# Tuning a minibinder against bacterial ATPase P

Target sequence, ATPase P: MICIDIPGREELRIDRLALDFNGTIAADGVLAEGVAERIALLSDLVDVIVLTADTYGSASAACEGLPLRLLTFPSDSAGLSKEEIVRSLGGGVCCVGNGYNDIGMFDLAALRIAVLGEEGTCAALLGHADVLVPGPCEALDLLLRPSRLRATLRA

Starting minibinder: VIRIKIEETVPAGPHNPLIKQAAEDYAAGAKADLEARGFDVRAPAIFTETDPKRLTIHIFFAIEPRQ

The predicted pose of the binder on its target:
Amino acid sequence: MICIDIPGREELRIDRLALDFNGTIAADGVLAEGVAERIALLSDLVDVIVLTADTYGSASAACEGLPLRLLTFPSDSAGLSKEEIVRSLGGGVCCVGNGYNDIGMFDLAALRIAVLGEEGTCAALLGHADVLVPGPCEALDLLLRPSRLRATLRA
Amino acid sequence: VIRIKIEETVPAGPHNPLIKQAAEDYAAGAKADLEARGFDVRAPAIFTETDPKRLTIHIFFAIEPRQ
Repeated sequence: MICIDIPGREELRIDRLALDFNGTIAADGVLAEGVAERIALLSDLVDVIVLTADTYGSASAACEGLPLRLLTFPSDSAGLSKEEIVRSLGGGVCCVGNGYNDIGMFDLAALRIAVLGEEGTCAALLGHADVLVPGPCEALDLLLRPSRLRATLRA
Repeated sequence: VIRIKIEETVPAGPHNPLIKQAAEDYAAGAKADLEARGFDVRAPAIFTETDPKRLTIHIFFAIEPRQ
């Protein structure tokens, strides 16, 4: 569990990290450089869950050997599936995403990180996010370096 | 809103794709049956978790009586 004291708001308690795959931590089925290393470090602190559409063996291959749970769902129900996954996880969930279909899960999360991804970022998602970061490594570094998160969110 | 959750864990193996398809087919039929009984049904959320030994399937429905 990661606990983050942020002046002006209730202490954040993060038990689980829910990561959208395509457009967030990966492009074209390949993890962004530096993401696997950060997942390995974070797995000692929180349960790491990667969320992906069911149609790609590339996500399974990219995540092979990493200390994470890979949850797959049909692509035609992505938003509803992500929402129900986050609801089912329980505890404090940090969600990381870039797309319109991440809004539902962001609304359930304790911490909501939008990534300015190579494939674009849904502008509407920003109104549901706590923090916007320029890439997936920067998102993961907010949890590995909680002083950055505190400085960004403090009143 | 009434939430229905179905969770089943089975041994993983070469039948995983067949089992996943069967779960999707079941969820589609269950949705249709609930709609016929007078419920509005949000599209079922289905997700699977696979490890080398086990396949876990989760099916969720969120339903309300039709007004």

All structures and outcomes described here come from computational prediction, and none has been measured.

## Candidate 1: P44Q/E49M

The starting design is the first template, the best design so far against which a candidate is compared. What happens when its loop residues P44 and E49 become glutamine and methionine?

Result: A predicted loss. Neither binder settles convincingly on the target, so contacts offer no explanation, and the two replacements cannot be judged separately.

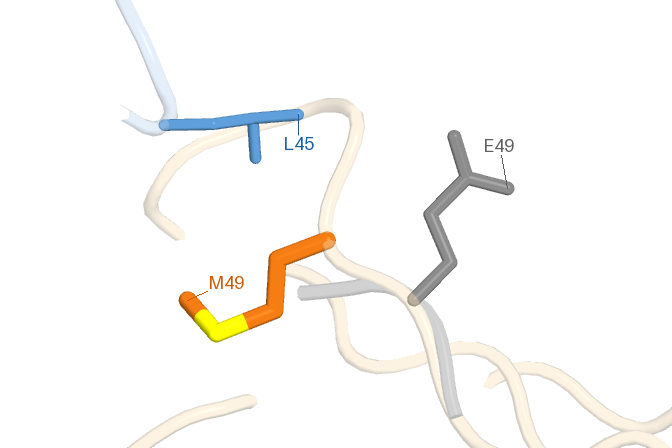
E49M near target L45, with the old binder overlaid on the new pose; close-ups show old side chains in gray, new ones in orange and target residues in blue. Here and below, any dashes link polar atoms that lie close in one sampled model; the text follows the consensus of the predictions, so the two can differ.

## Candidate 2: T50S

Serine keeps threonine's hydroxyl but lacks its methyl group. Does that matter at binder loop position 50?

Result: The prediction is essentially unchanged. The binder's placement remains uncertain with either residue.

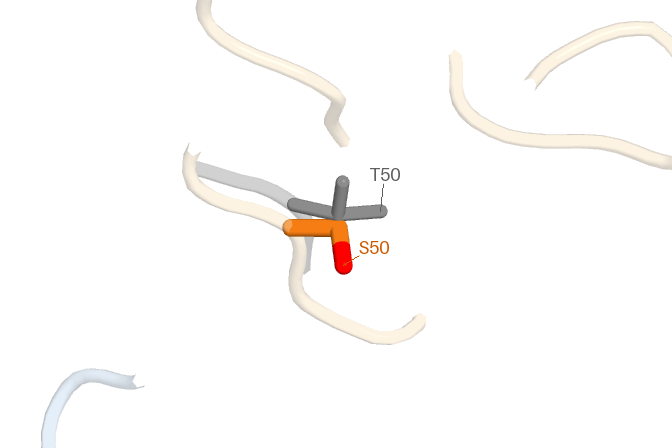
T50S, with no target residue close enough to draw.

## Candidate 3: R3M/I46T

What follows from removing a positive charge from the binder's first strand and putting a smaller, polar residue in its third?

Result: The pair brings a predicted loss. With no dependable docking before or after, the cause cannot be traced to a contact.

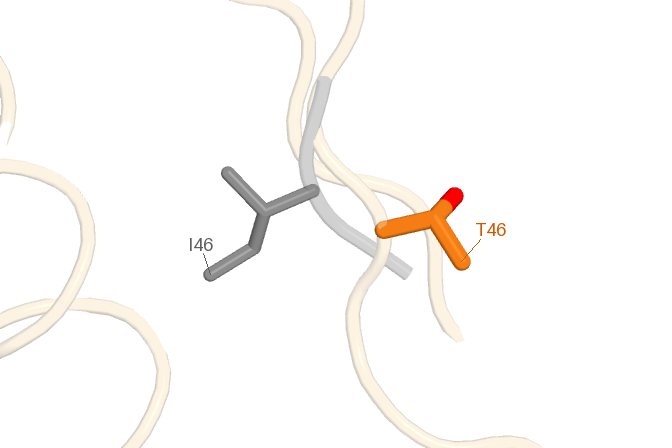
I46T, with the old binder overlaid on the new pose and no target residue within drawing range.

## Candidate 4: E49S

How does the binder respond when its loop glutamate shrinks to a neutral serine?

Result: This is a predicted loss, and the pose stays unresolved. Serine can still form hydrogen bonds, but it lacks glutamate's reach and charge, either of which might matter.

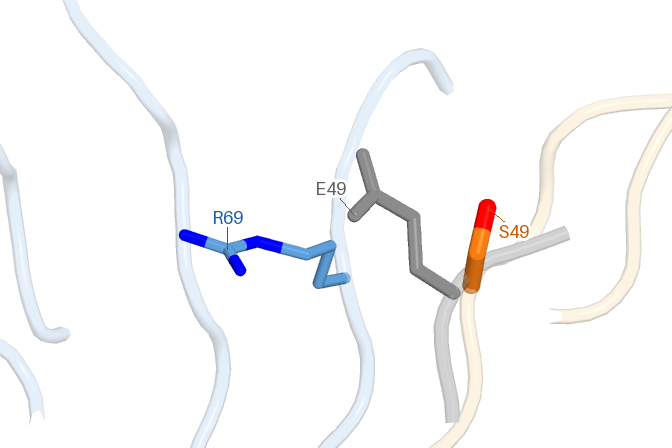
E49S near target R69, with the old binder overlaid on the new pose.

## Candidate 5: E49L

Leucine is closer to glutamate in size, but hydrophobic. How does it fare in the same loop?

Result: Leucine also gives a predicted loss. No reliable interface emerges, though the outcome suggests that bulk alone cannot stand in for glutamate.

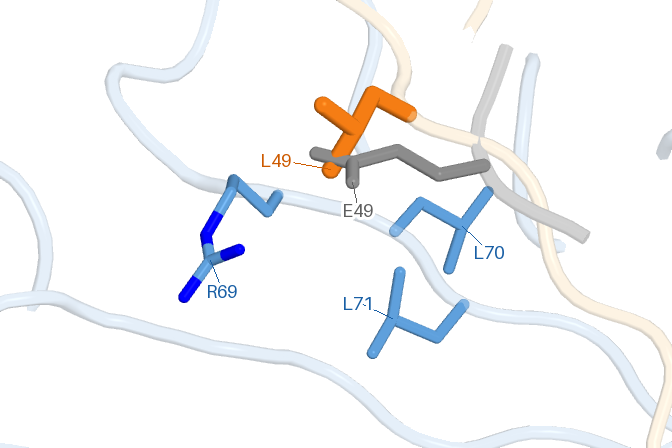
E49L beside target R69, L70 and L71.

## Candidate 6: R3L/P44N

What if leucine replaces the arginine in the binder's first strand, while asparagine replaces the rigid loop proline?

Result: There is no appreciable predicted change, and the docking is still uncertain. Both replacements could be neutral, or their effects could cancel.

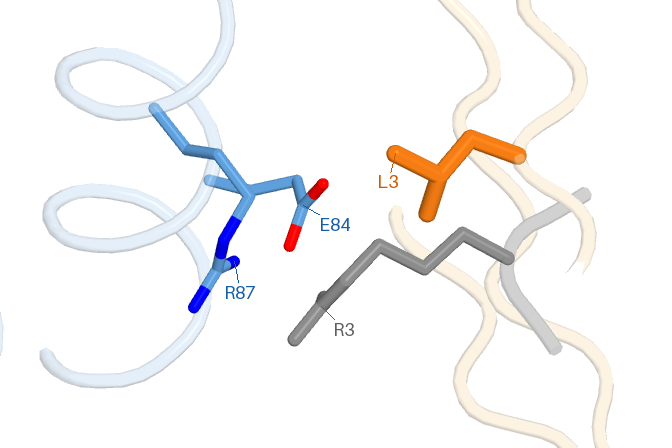
R3L beside target E84 and R87.

## Candidate 7: R42K

Does it matter whether arginine or lysine supplies the positive charge in the binder's second strand?

Result: The candidate comes out about level with the template. Neither has a trustworthy pose, so this says little about the target's preference.

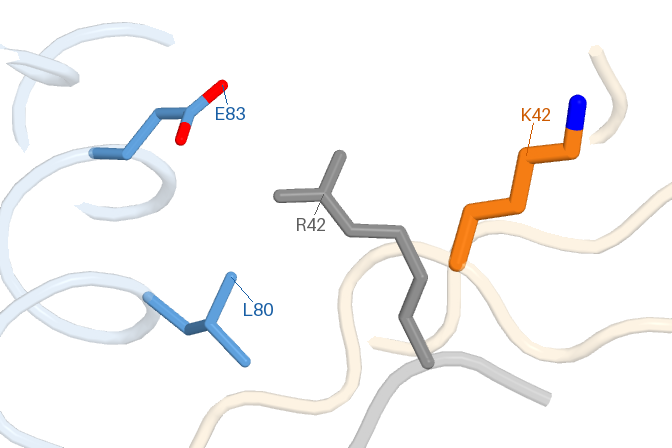
R42K beside target L80 and E83.

## Candidate 8: F47H/E49W

What is the effect of a polar histidine ring in the binder's third strand, combined with a bulky tryptophan in the following loop?

Result: A predicted loss, with no firm placement on the target. It resembles the other losses involving E49, but F47H may contribute too.

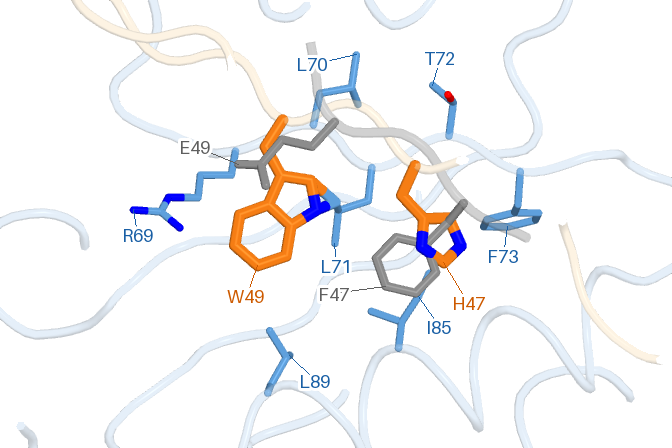
F47H/E49W with target R69 through F73, I85 and L89.

## Candidate 9: E49A

What happens when the binder's loop glutamate is trimmed to alanine's single methyl group?

Result: The trim produces a predicted loss. The pose is again ambiguous, but the responses to serine, leucine and alanine together suggest that glutamate's carboxylate is useful.

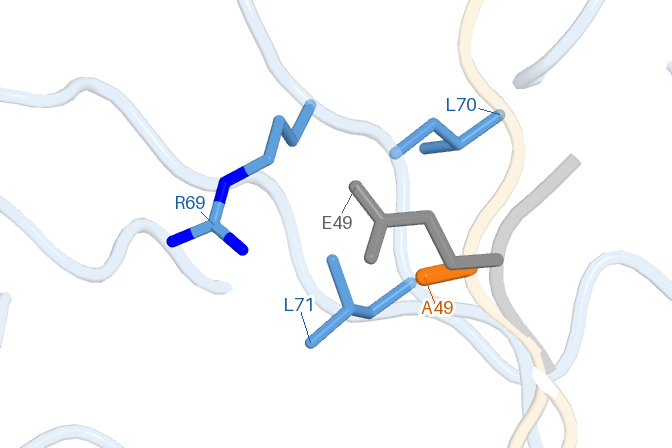
E49A beside target R69, L70 and L71.

## Candidate 10: R3M

Methionine is long and flexible like arginine, but uncharged. How does it do alone in the binder's first strand?

Result: R3M is enough for a predicted loss, which no reliable contact explains. Charge may play a part, although Candidate 6 held level without it, in the company of P44N.

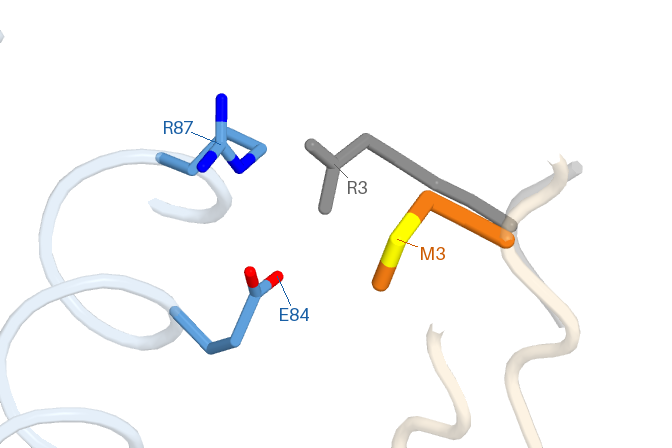
R3M beside target E84 and R87.

## Candidate 11: F60Y

What does a hydroxyl add to the aromatic ring in the binder's fourth strand?

Result: The prediction hardly moves. The binder still has no well-defined position, and the starting design remains the template.

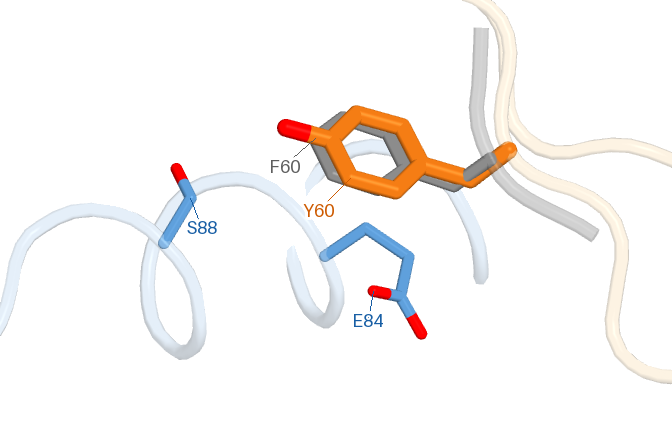
F60Y beside target E84 and S88.

## Candidate 12: F47Y/T48D

What happens when the binder's third strand receives a ring hydroxyl at position 47 and a negative charge at position 48?

Result: A large predicted gain, making this the new template. A well-defined pose appears for the first time. Binder Y47 forms a backbone-to-backbone hydrogen bond with target T72 and rests against T72 and F73. Binder D48 makes a salt bridge with target R69 and lies against L71.

These target residues all belong to one strand. A plausible reading is that the binder pairs with that strand as in a β-sheet, while the salt bridge helps fix the alignment. Y47's hydrogen bond uses its backbone, so it is no evidence for the added hydroxyl. Neither replacement is tested alone, and the credit belongs to the pair.

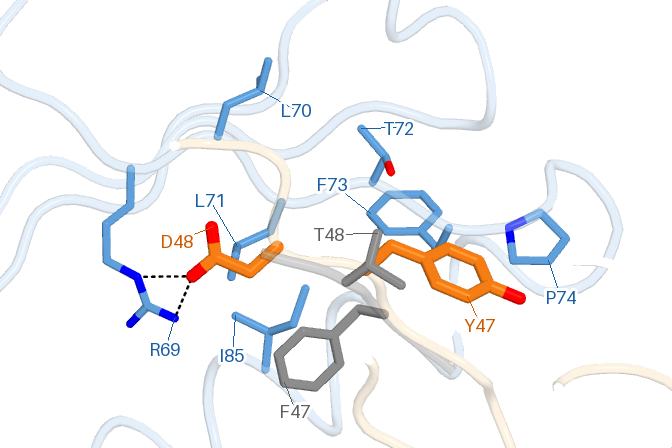
F47Y/T48D with target R69 through P74 and I85.

## Candidate 13: E49N/T50M

With F47Y/T48D in place, how does the binder take to a shorter, neutral amide at loop position 49 and a hydrophobic methionine at 50?

Result: The predicted loss is large. In the template, binder E49 pairs its backbone with that of target L70 and also hydrogen-bonds to T72. Binder T50 touches target R69 and hydrogen-bonds to the L70 backbone.

The candidate no longer docks convincingly. Asparagine may be too short to reach T72, and methionine has no hydroxyl to offer L70, but their effects cannot be separated.

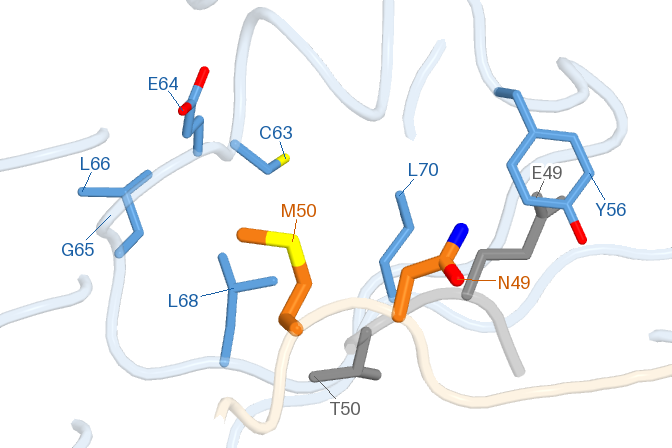
E49N/T50M with nearby target residues including Y56, E64, L68 and L70.

## Candidate 14: K5E

What does reversing a charge in the binder's first strand do?

Result: It yields a predicted gain, and K5E joins F47Y/T48D in the template. Neither lysine nor glutamate keeps a steady contact with the target, so the interface does not explain the gain. An effect on the binder's own fold or overall charge is possible.

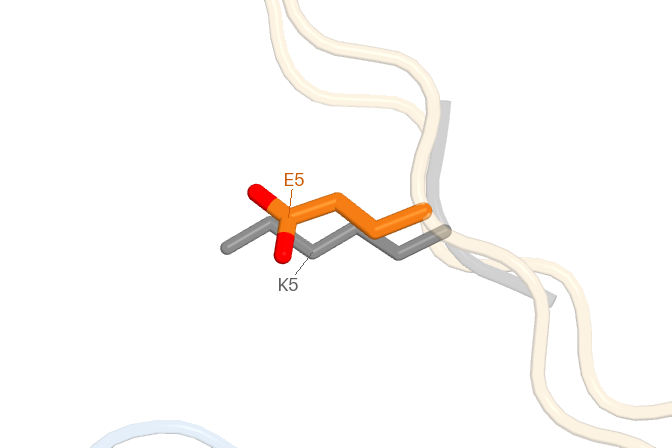
K5E, with no target residue near enough to show.

## Candidate 15: E49F

How does the current template respond to an aromatic ring at loop position 49?

Result: A large predicted loss follows. Binder E49 has a backbone hydrogen bond with target L70, and both hydrogen-bonds to and leans on T72. With phenylalanine, the pose becomes unreliable.

The ring cannot reproduce glutamate's side-chain hydrogen bonding and may also disturb the backbone pairing. A need for a long, polar, acidic side chain would fit every replacement tried here.

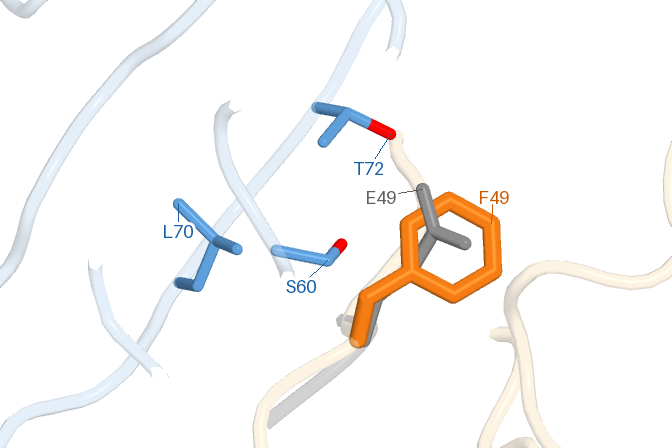
E49F with target S60, L70 and T72.

## Candidate 16: R42K

How does lysine compare with arginine in the binder's second strand on the current template?

Result: There is no clear predicted change, so the template keeps R42. Arginine sits against target L80 and forms salt bridges with E83 and E84, but also lies near the positive R87. Lysine retains only the L80 contact. Losing the attraction may be offset by escaping the repulsion.

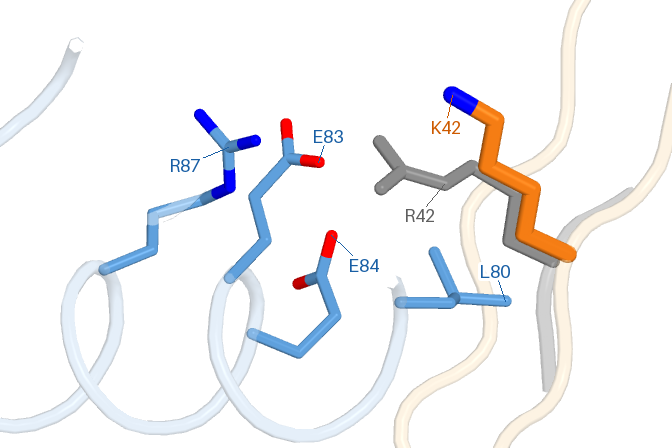
R42K with target L80, E83, E84 and R87.

## The final design

The best design is Candidate 14, carrying K5E/F47Y/T48D. It is a large predicted gain over the start and has a confidently modelled interface.

Final sequence: VIRIEIEETVPAGPHNPLIKQAAEDYAAGAKADLEARGFDVRAPAIYDETDPKRLTIHIFFAIEPRQ

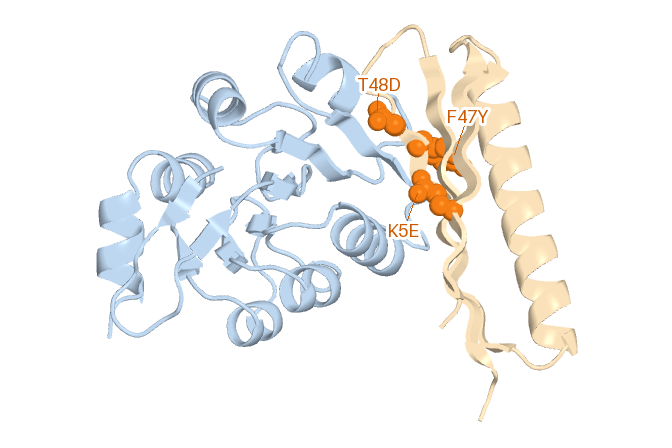
The final complex, with the target in pale blue, the binder in pale orange and side chains that differ from the start as orange spheres.

## What this target wants

The predictions favor a binder whose residues 47 to 50 run along the target strand from R69 to F73, pairing backbones at L70 and T72. They favor tyrosine at binder position 47 against T72 and F73, together with aspartate at 48 opposite R69. Glutamate at 49 supplies a hydrogen bond to T72. A small hydroxyl-bearing residue at 50 appears suited to the L70 backbone, though that evidence is weaker.

The target helix from L80 to S88 provides a second surface. Nonpolar binder side chains cover it, with P44 on L80 and E84, I46 on S81 and I85, and F60 on E84 and S88. These roles rest on the modelled structure, since no replacement probes them once the pose is defined. Binder R3 and R42 meet the helix's acidic residues, although both also approach target R87, and lysine does about as well at 42. Away from steady contact, glutamate is favored over lysine at binder position 5.

The predictions argue against methionine at binder position 3 and, above all, against replacing E49: every candidate that does so is a predicted loss.